# Nanobody design review: ribosomal protein L16

The target is 50S ribosomal protein L16 from Planctomycetota: MSLALGNADLKQAGQSELARTLHFGLQSVDAGHVSATTIEACRIAANQYIRGTGAKLYIRIFPDKPVTARPLETRMGKGKGEPDHWVAVVKPGTVLFEIQGGTKDAAVDCFNRVSHKLPVKVRLVERRPGS

The starting nanobody, numbered sequentially rather than by an antibody scheme, is: QVQLQESGGGLVQAGGSLRLSCAASGSPYVLFRMGWYRQAPGKEREQVAGIISSRRTNYADSVKGRFTISRDNDTVYLQMNSLKPEDTAVYYCAADSNPNSRDLDDFDYWGQGTQVTVSS

Modelled complex:
């Protein structure tokens, strides 16, 4: 799992400046599995939208559950073999991705696109700085 | 509780203009889609315009070039120019916090509607 904020970012920004940075999270409302390939596709797509805005993407889920799958072919295997792929298990309320910095328009566009790749329903939350 | 408040409707002569406004309040989530729908008597409700961001807008064919949707955070506007009698309808504001707009017919939140009447 990627750390949401790096130590260098905290030291450079200072605590009060960091608290004023826009922060958005993409939160699941469903339970489900998100494959490692889906996470990578989301990462690539998200970075295309936030490139050049100064925003930073954080991935809050990790595909630590192995899954065996049966490909479409003439030969059929049975039982547990080696893992075909890996998934992250998400529950309602799990934050999948976060964006810190940049603009609200960029975050909205980014997460609109990312949501189309996800197999679970999601909502965007805006984290407000301390009062 | 999320509330949508429309304003700006009324009676106008054909060829005239009106500007509708709709303010959303009380949402625990960022509103992704906002839009305007209309329903004339005896007809089905139809989408007039939608907006996700300043760069992502859509319009019904019947209003392209005459109506402009715009947005400022949780307030959405509809500038209606060159109005025609067939634009007469109740106009509804709608908003949605679901970022996956591809398969959604239902919006989460609807306003009460505002009457627009265009006289010939």
């Amino acid at each position: 799992m990627s750390l949401a904020l790096g130590n260098a970012d905290l030291k450079q920004a200072g605590q009060s400046e960091l608290a004023r940075t826009l922060h958005f999270g993409l939160q699941s409302v469903d339970a489900g599995h998100v494959s490692a390939t889906t996470i990578e596709a989301c990462r690539i797509a998200a970075n295309q939208y936030i490139r050049g805005t100064g925003a930073k993407l954080y991935i809050r889920i990790f595909p630590d559950k192995p899954v065996t799958a049966r490909p479409l072919e003439t030969r059929m295997g049975k039982g547990k073999g080696e893992p075909d792929h890996w998934v992250a298990v998400v529950k309602p309320g799990t934050v999948l991705f976060e964006i810190q910095g940049g603009t609200k328009d960029a975050a909205v566009d980014c997460f609109n696109r990312v949501s189309h790749k996800l197999p679970v329903k999601v909502r965007l939350v805006e984290r407000r700085p301390g009062s | 509780q999320v509330q949508l408040q429309e304003s700006g409707g009324g009676l106008v002569q054909a060829g005239g203009s009106l500007r509708l406004s709709c303010a959303a309040s009380g949402s625990p989530y960022v509103l992704f889609r906002m839009g305007w729908y209309r329903q004339a008597p005896g007809k089905e409700r139809e989408q007039v315009a939608g907006i996700i961001s300043s760069r992502r807008t859509n319009y019904a064919d019947s209003v392209k070039g005459r109506f402009t949707i715009s947005r400022d955070n949780d307030t959405v506007y509809l500038q209606m120019n060159s109005l025609k009698p067939e634009d007469t309808a109740v106009y509804y504001c709608a908003a949605d916090s679901n970022p996956n707009s591809r398969d959604l017919d239902d919006f989460d939140y609807w306003g009460q509607g505002t009457q627009v009447t265009v006289s010939s």

All structures and effects described here come from a structural model and remain unverified by experiment.

## CDR3 and CDR1 along the target's strand

The first step is D108E, at a CDR3 aspartate that makes no lasting contact with the target. Predicted affinity rises. Glu108 forms a salt bridge with target Arg123, probably because the extra methylene brings the same charge within reach. This variant becomes the working design.

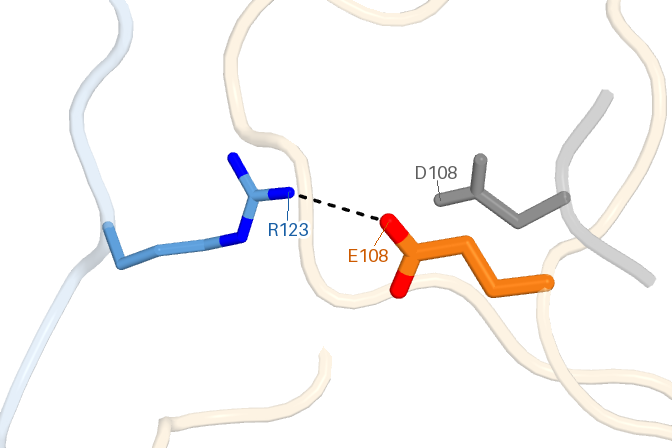
D108E beside target Arg123, with the old side chain in gray, the new one in orange and target residues in blue. Only one of the repeated predictions is pictured each time, with dashes for its possible hydrogen bonds; a bond that most other predictions lack is treated as absent in the text.

Next comes V30I/P99V. Binder Val30 lies against target Leu124, Val125 and Glu126, with a backbone hydrogen bond to Leu124. Binder Pro99 rests on target Ser115, Val122 and Arg123, and its backbone bonds to Asn112 and Ser115. The pair is expected to enhance affinity and is kept.

Ile30 adds target Phe24, while Val99 gains nonpolar contacts with target Leu26, Phe111 and Leu124 and a backbone hydrogen bond to Val122. Unlike proline, valine has a backbone NH to offer a strand. Better burial and backbone pairing are plausible causes, though neither substitution can be credited alone.

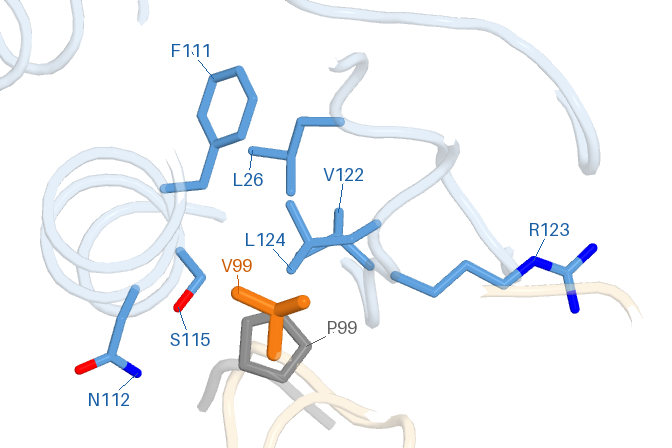
P99V among target Leu26, Phe111, Asn112, Ser115, Val122, Arg123 and Leu124.

## Loop positions at the margins

D96T replaces a CDR3 aspartate that stays clear of the target. Computed binding goes down sharply. Thr96 makes no contact either, but binder Asn98 loses target Lys121 and binder Val99 loses Phe111. The aspartate may help shape the loop, and it stays.

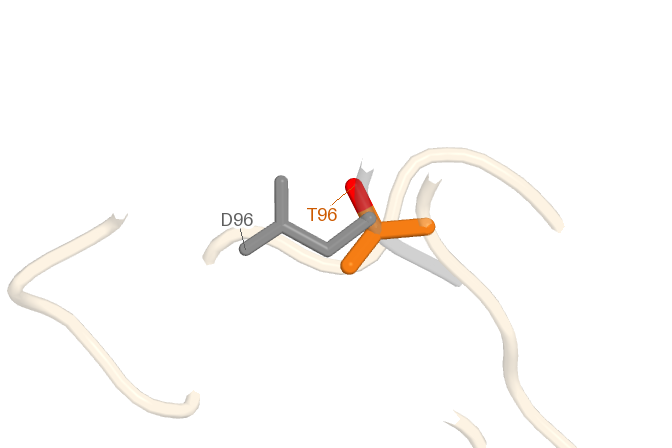
D96T, with no target residue near enough to draw.

I30Q/F32L changes the CDR1 isoleucine lying on target Phe24 and Leu124 through Glu126, and the phenylalanine against target Val108 and Asn112. Predicted affinity falls steeply, and the pair is dropped. The model cannot place this variant reliably, so its contacts are unknown. Loss of nonpolar surface is a reasonable guess, but the two effects cannot be separated.

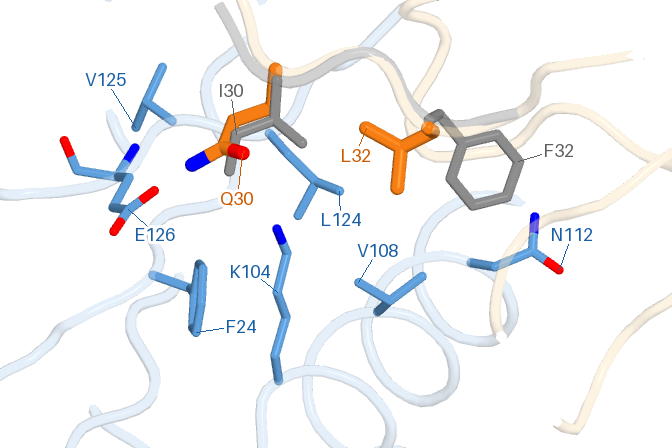
I30Q/F32L overlaid on the earlier pose, near target Phe24, Val108, Asn112 and Leu124 through Glu126.

Also in CDR1, P28G removes a proline with no persistent target contact. This is expected to hurt considerably. Gly28 gains nothing, and binder Asn100 and Arg102 lose touch with target His116. Glycine may loosen a loop that proline holds in shape, so Pro28 remains.

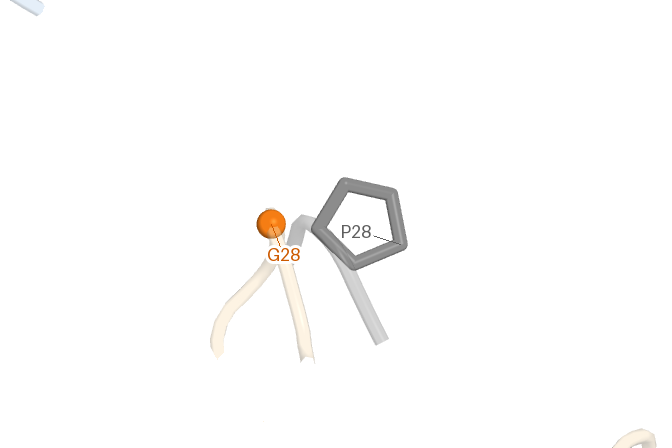
P28G, with no target residue close enough to show.

## Around target Lys121 and Arg123

S101D alters a CDR3 serine that only grazes target Asn112 and His116. Predicted affinity decreases greatly, and the serine is retained. Asp101 does form a salt bridge with target Lys121, but binder Asn98 loses that lysine and binder Val99 loses target Leu26. The new charge pair may pull the loop out of a better arrangement.

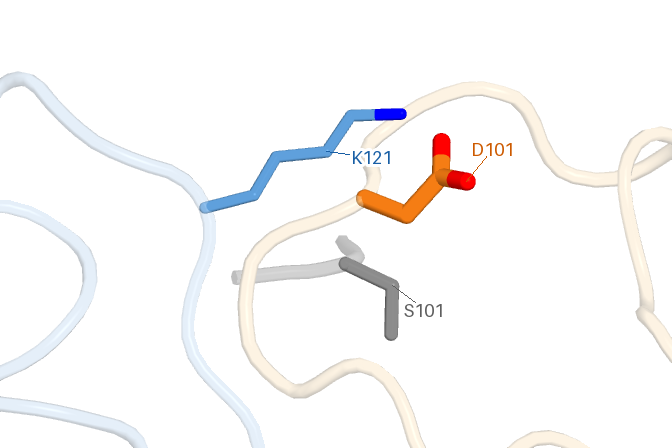
S101D and target Lys121.

With N98I, the residue replaced is the CDR3 asparagine resting against target Lys121. Computed binding goes up, and Ile98 joins the working design. It touches the same lysine, whose aliphatic stem may suit a compact, branched hydrocarbon better than an amide. The contacts explain little more: binder Ser54 and Arg56 even lose their hydrogen bonds to target Asp105 and Asn112.

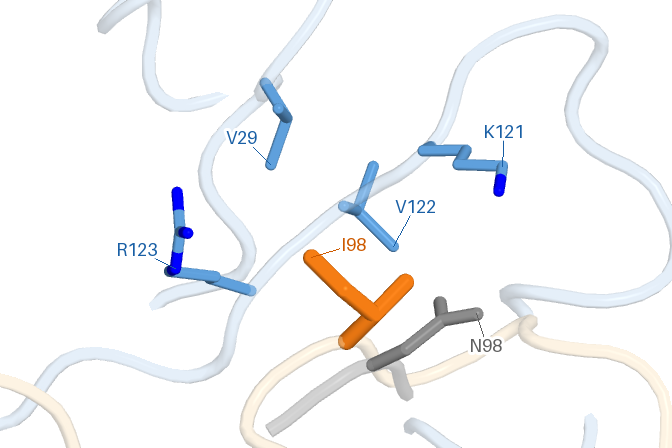
N98I beside target Val29, Lys121, Val122 and Arg123.

The following step, S54T/I98L, changes that isoleucine on target Lys121 together with a CDR2 serine that skims target Asp105. It is expected to reduce affinity substantially and is set aside. Thr54 hydrogen-bonds to Asp105, while Leu98 trades Lys121 for target Val29. The different branching of leucine may matter, although the threonine could also be responsible.

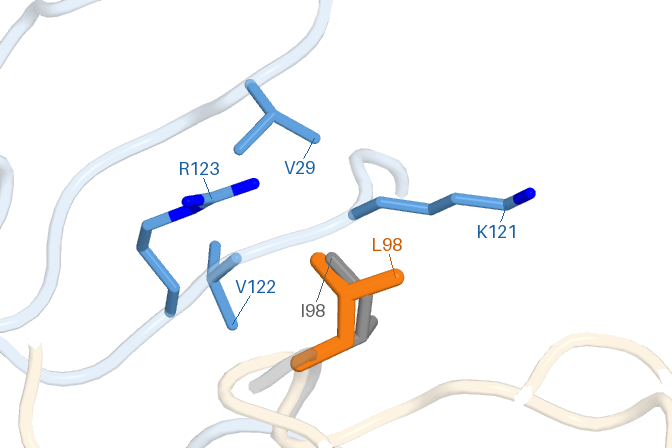
I98L near target Val29, Lys121, Val122 and Arg123.

S54L/S97R replaces the same serine near target Asp105 and a CDR3 serine hydrogen-bonded to target Arg123. Predicted affinity falls a long way, so both serines stay. Leu54 finds no partner. Arg97 gains a backbone bond to target Leu124 but puts positive charge beside Arg123, which binder Tyr29 no longer contacts. Repulsion is a likely contributor, though this step does not isolate it.

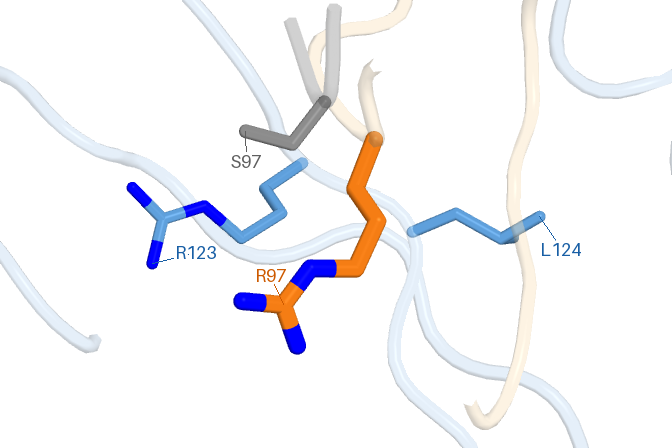
S97R next to target Arg123 and Leu124.

## Between the target's helix and strand

F32Y adds a hydroxyl to the CDR1 ring that sits against target Val108 and Asn112. Predicted affinity decreases. Tyr32 holds both contacts, reaches target Leu124 and hydrogen-bonds to Asn112, so its contacts do not account for the result. Partly burying the hydroxyl may cost more than the bond returns, and Phe32 is kept.

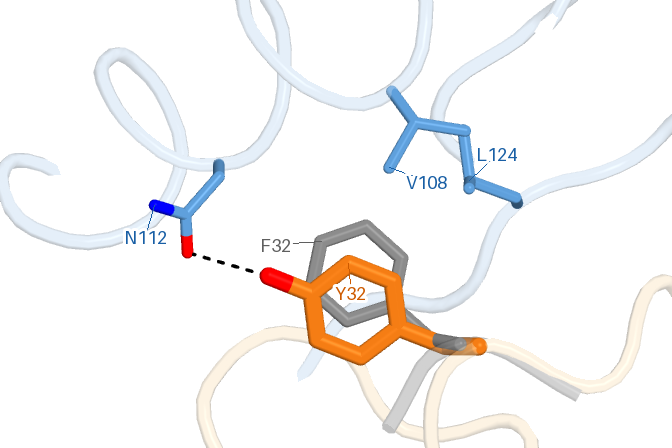
F32Y against target Val108, Asn112 and Leu124.

V99Y enlarges the binder valine nestled among target Leu26, Ser115, Val122, Arg123 and Leu124. Computed binding goes down heavily. Tyr99 keeps the backbone bond to Val122 and reaches target Phe111 and Asn112, but gives up Leu26 and Arg123. Binder Ile30 and Tyr29 gain contacts, whereas binder Phe32 leaves target Val108 and binder Arg55 loses its salt bridge to target Asp109. The ring seems bulky enough to shift the nanobody, and valine stays.

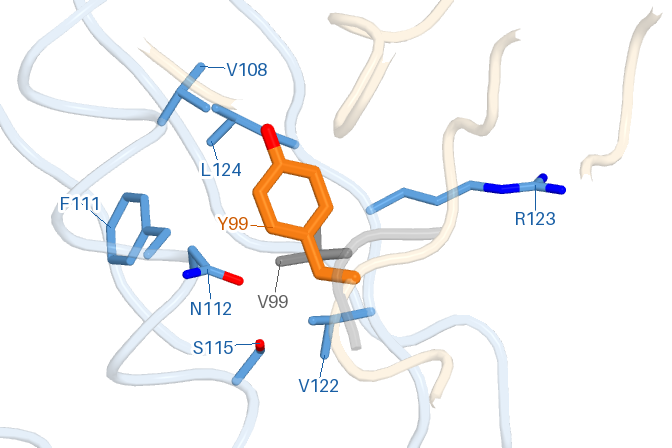
V99Y among target Val108, Phe111, Asn112, Ser115, Val122, Arg123 and Leu124.

## The CDR3 tip and its flanks

In the working design, binder Asn100 hydrogen-bonds to the backbone of target Ser115, Val120 and Val122 and leans on Ser115 and Lys121. N100D changes its amide to a carboxylate. This is expected to reduce affinity severely and is not adopted. Asp100 holds none of those contacts, and binder Ile98 loses Lys121. Aspartate cannot donate side-chain hydrogen bonds to backbone carbonyls, which probably explains the loss.

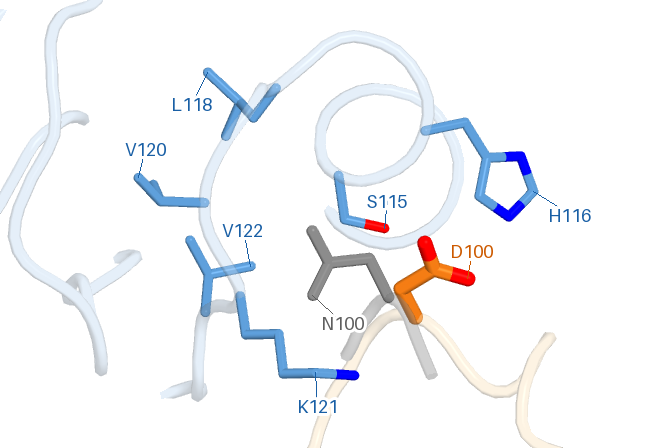
N100D near target Ser115, His116, Leu118, Val120, Lys121 and Val122.

I98F puts an aromatic ring in place of the binder isoleucine on target Lys121. Predicted affinity falls markedly, leaving Ile98 in place. Phe98 touches target Val29 and Arg123 as well as Lys121, so lost contact is not the explanation. Together with the leucine variant, this suggests that isoleucine's shape matters more than hydrophobicity alone.

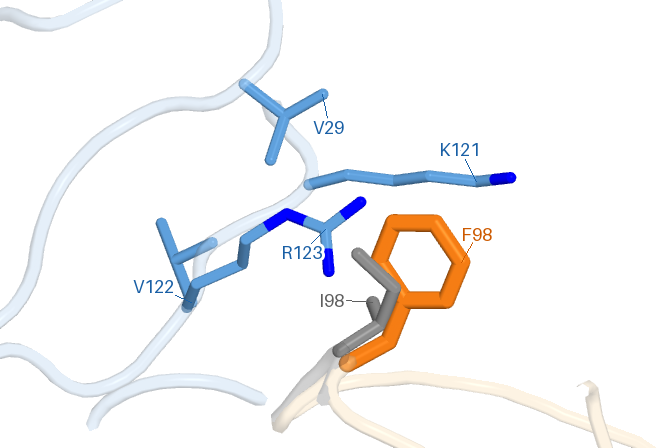
I98F beside target Val29, Lys121, Val122 and Arg123.

Y29L/I52V shrinks the CDR1 tyrosine lying on target Arg123 and a CDR2 isoleucine that brushes target Val108 and Asn112. The combination is expected to hurt badly and is discarded. Leu29 still meets Arg123, but binder Ser97 loses its hydrogen bond to that arginine, and Val52 falls short of the target. The ring may help position Arg123, though either substitution could be at fault.

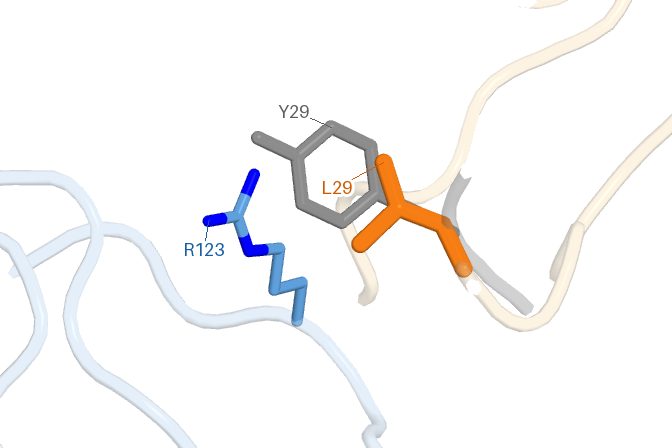
Y29L with target Arg123.

## CDR2 at the target's helix

R56S shortens a binder arginine that rests against target Asp109. Predicted affinity is essentially unchanged, and the working design keeps Arg56. Ser56 makes only a glancing contact with target Asn112. The arginine therefore seems to contribute little, and its loss in other variants is a poor explanation for their outcomes.

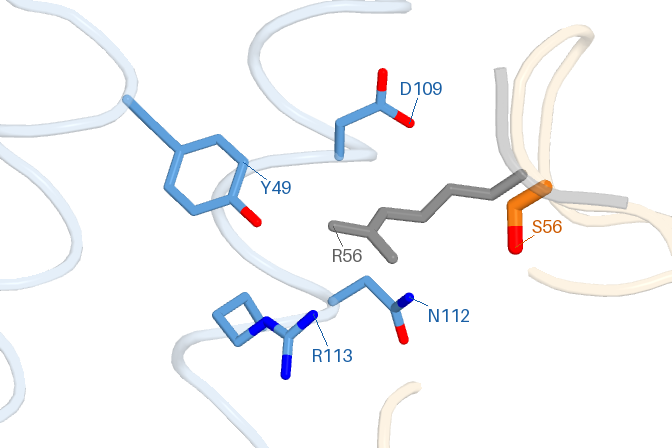
R56S near target Tyr49, Asp109, Asn112 and Arg113.

## The surface around the target's strand

N100W replaces the binder asparagine bonded to the backbone of target Ser115, Val120 and Val122. Computed binding goes down strongly, and the substitution is rejected. Trp100 touches only target Lys121, which binder Ile98 loses. As with aspartate, the hydrogen bonds disappear, suggesting that the site needs a small, neutral donor.

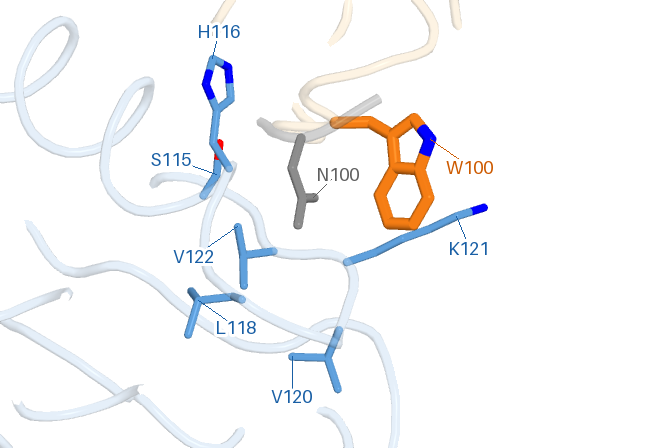
N100W near target Ser115, His116, Leu118, Val120, Lys121 and Val122.

Y29A removes the binder ring that lies on target Arg123. Predicted affinity decreases, so tyrosine is retained. Ala29 scarcely reaches target Arg123 and Leu124, binder Ser97 again loses its bond to Arg123, and binder Ile98 loses target Lys121. This supports the idea that the ring steadies the arginine and nearby contacts.

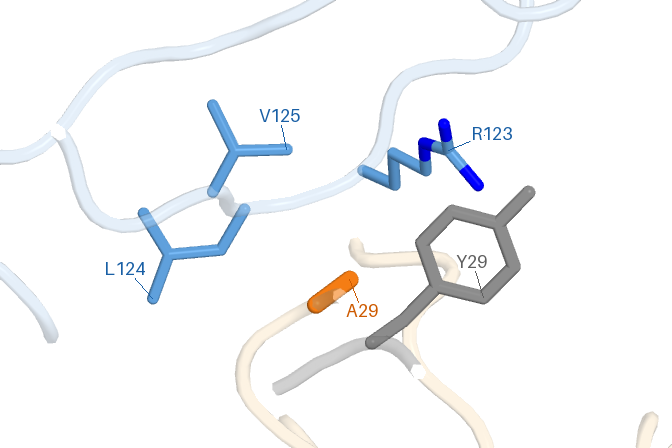
Y29A beside target Arg123, Leu124 and Val125.

## What the target asks of a binder

The best design carries V30I/N98I/P99V/D108E. Its predicted affinity is far higher than that of the starting nanobody, and its modelled interface is moderately confident.

Its sequence is: QVQLQESGGGLVQAGGSLRLSCAASGSPYILFRMGWYRQAPGKEREQVAGIISSRRTNYADSVKGRFTISRDNDTVYLQMNSLKPEDTAVYYCAADSIVNSRDLDDFEYWGQGTQVTVSS

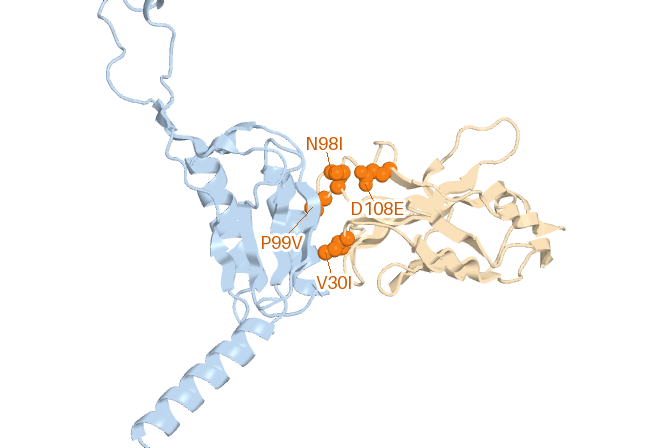
The final complex, with the target in pale blue, the binder in pale orange and side chains that differ from the start as orange spheres.

The predictions favor a binder that follows the target from Lys121 to Glu126 while covering the adjacent helix. Target Arg123 is best met by an aromatic ring at binder position 29, a small hydrogen-bonding serine at 97 and a glutamate at 108. Branched aliphatic side chains suit binder positions 30, 98 and 99: isoleucine along target Leu124 through Glu126, isoleucine on Lys121, and valine near Leu26 with its backbone paired to Val122. Binder position 100 favors asparagine's amide against the target backbone.

On the helix, the preferred design keeps binder Phe32 over target Val108 and Asn112, and binder Arg55 paired with target Asp109, although position 55 is never varied. Binder position 56 tolerates serine.

The predictions argue against aromatic bulk at binder positions 98 to 100, aspartate at 100 or 101, a ring hydroxyl at 32 and probably positive charge beside target Arg123. They also favor preserving binder Pro28 and Asp96, which appear to matter without touching the target.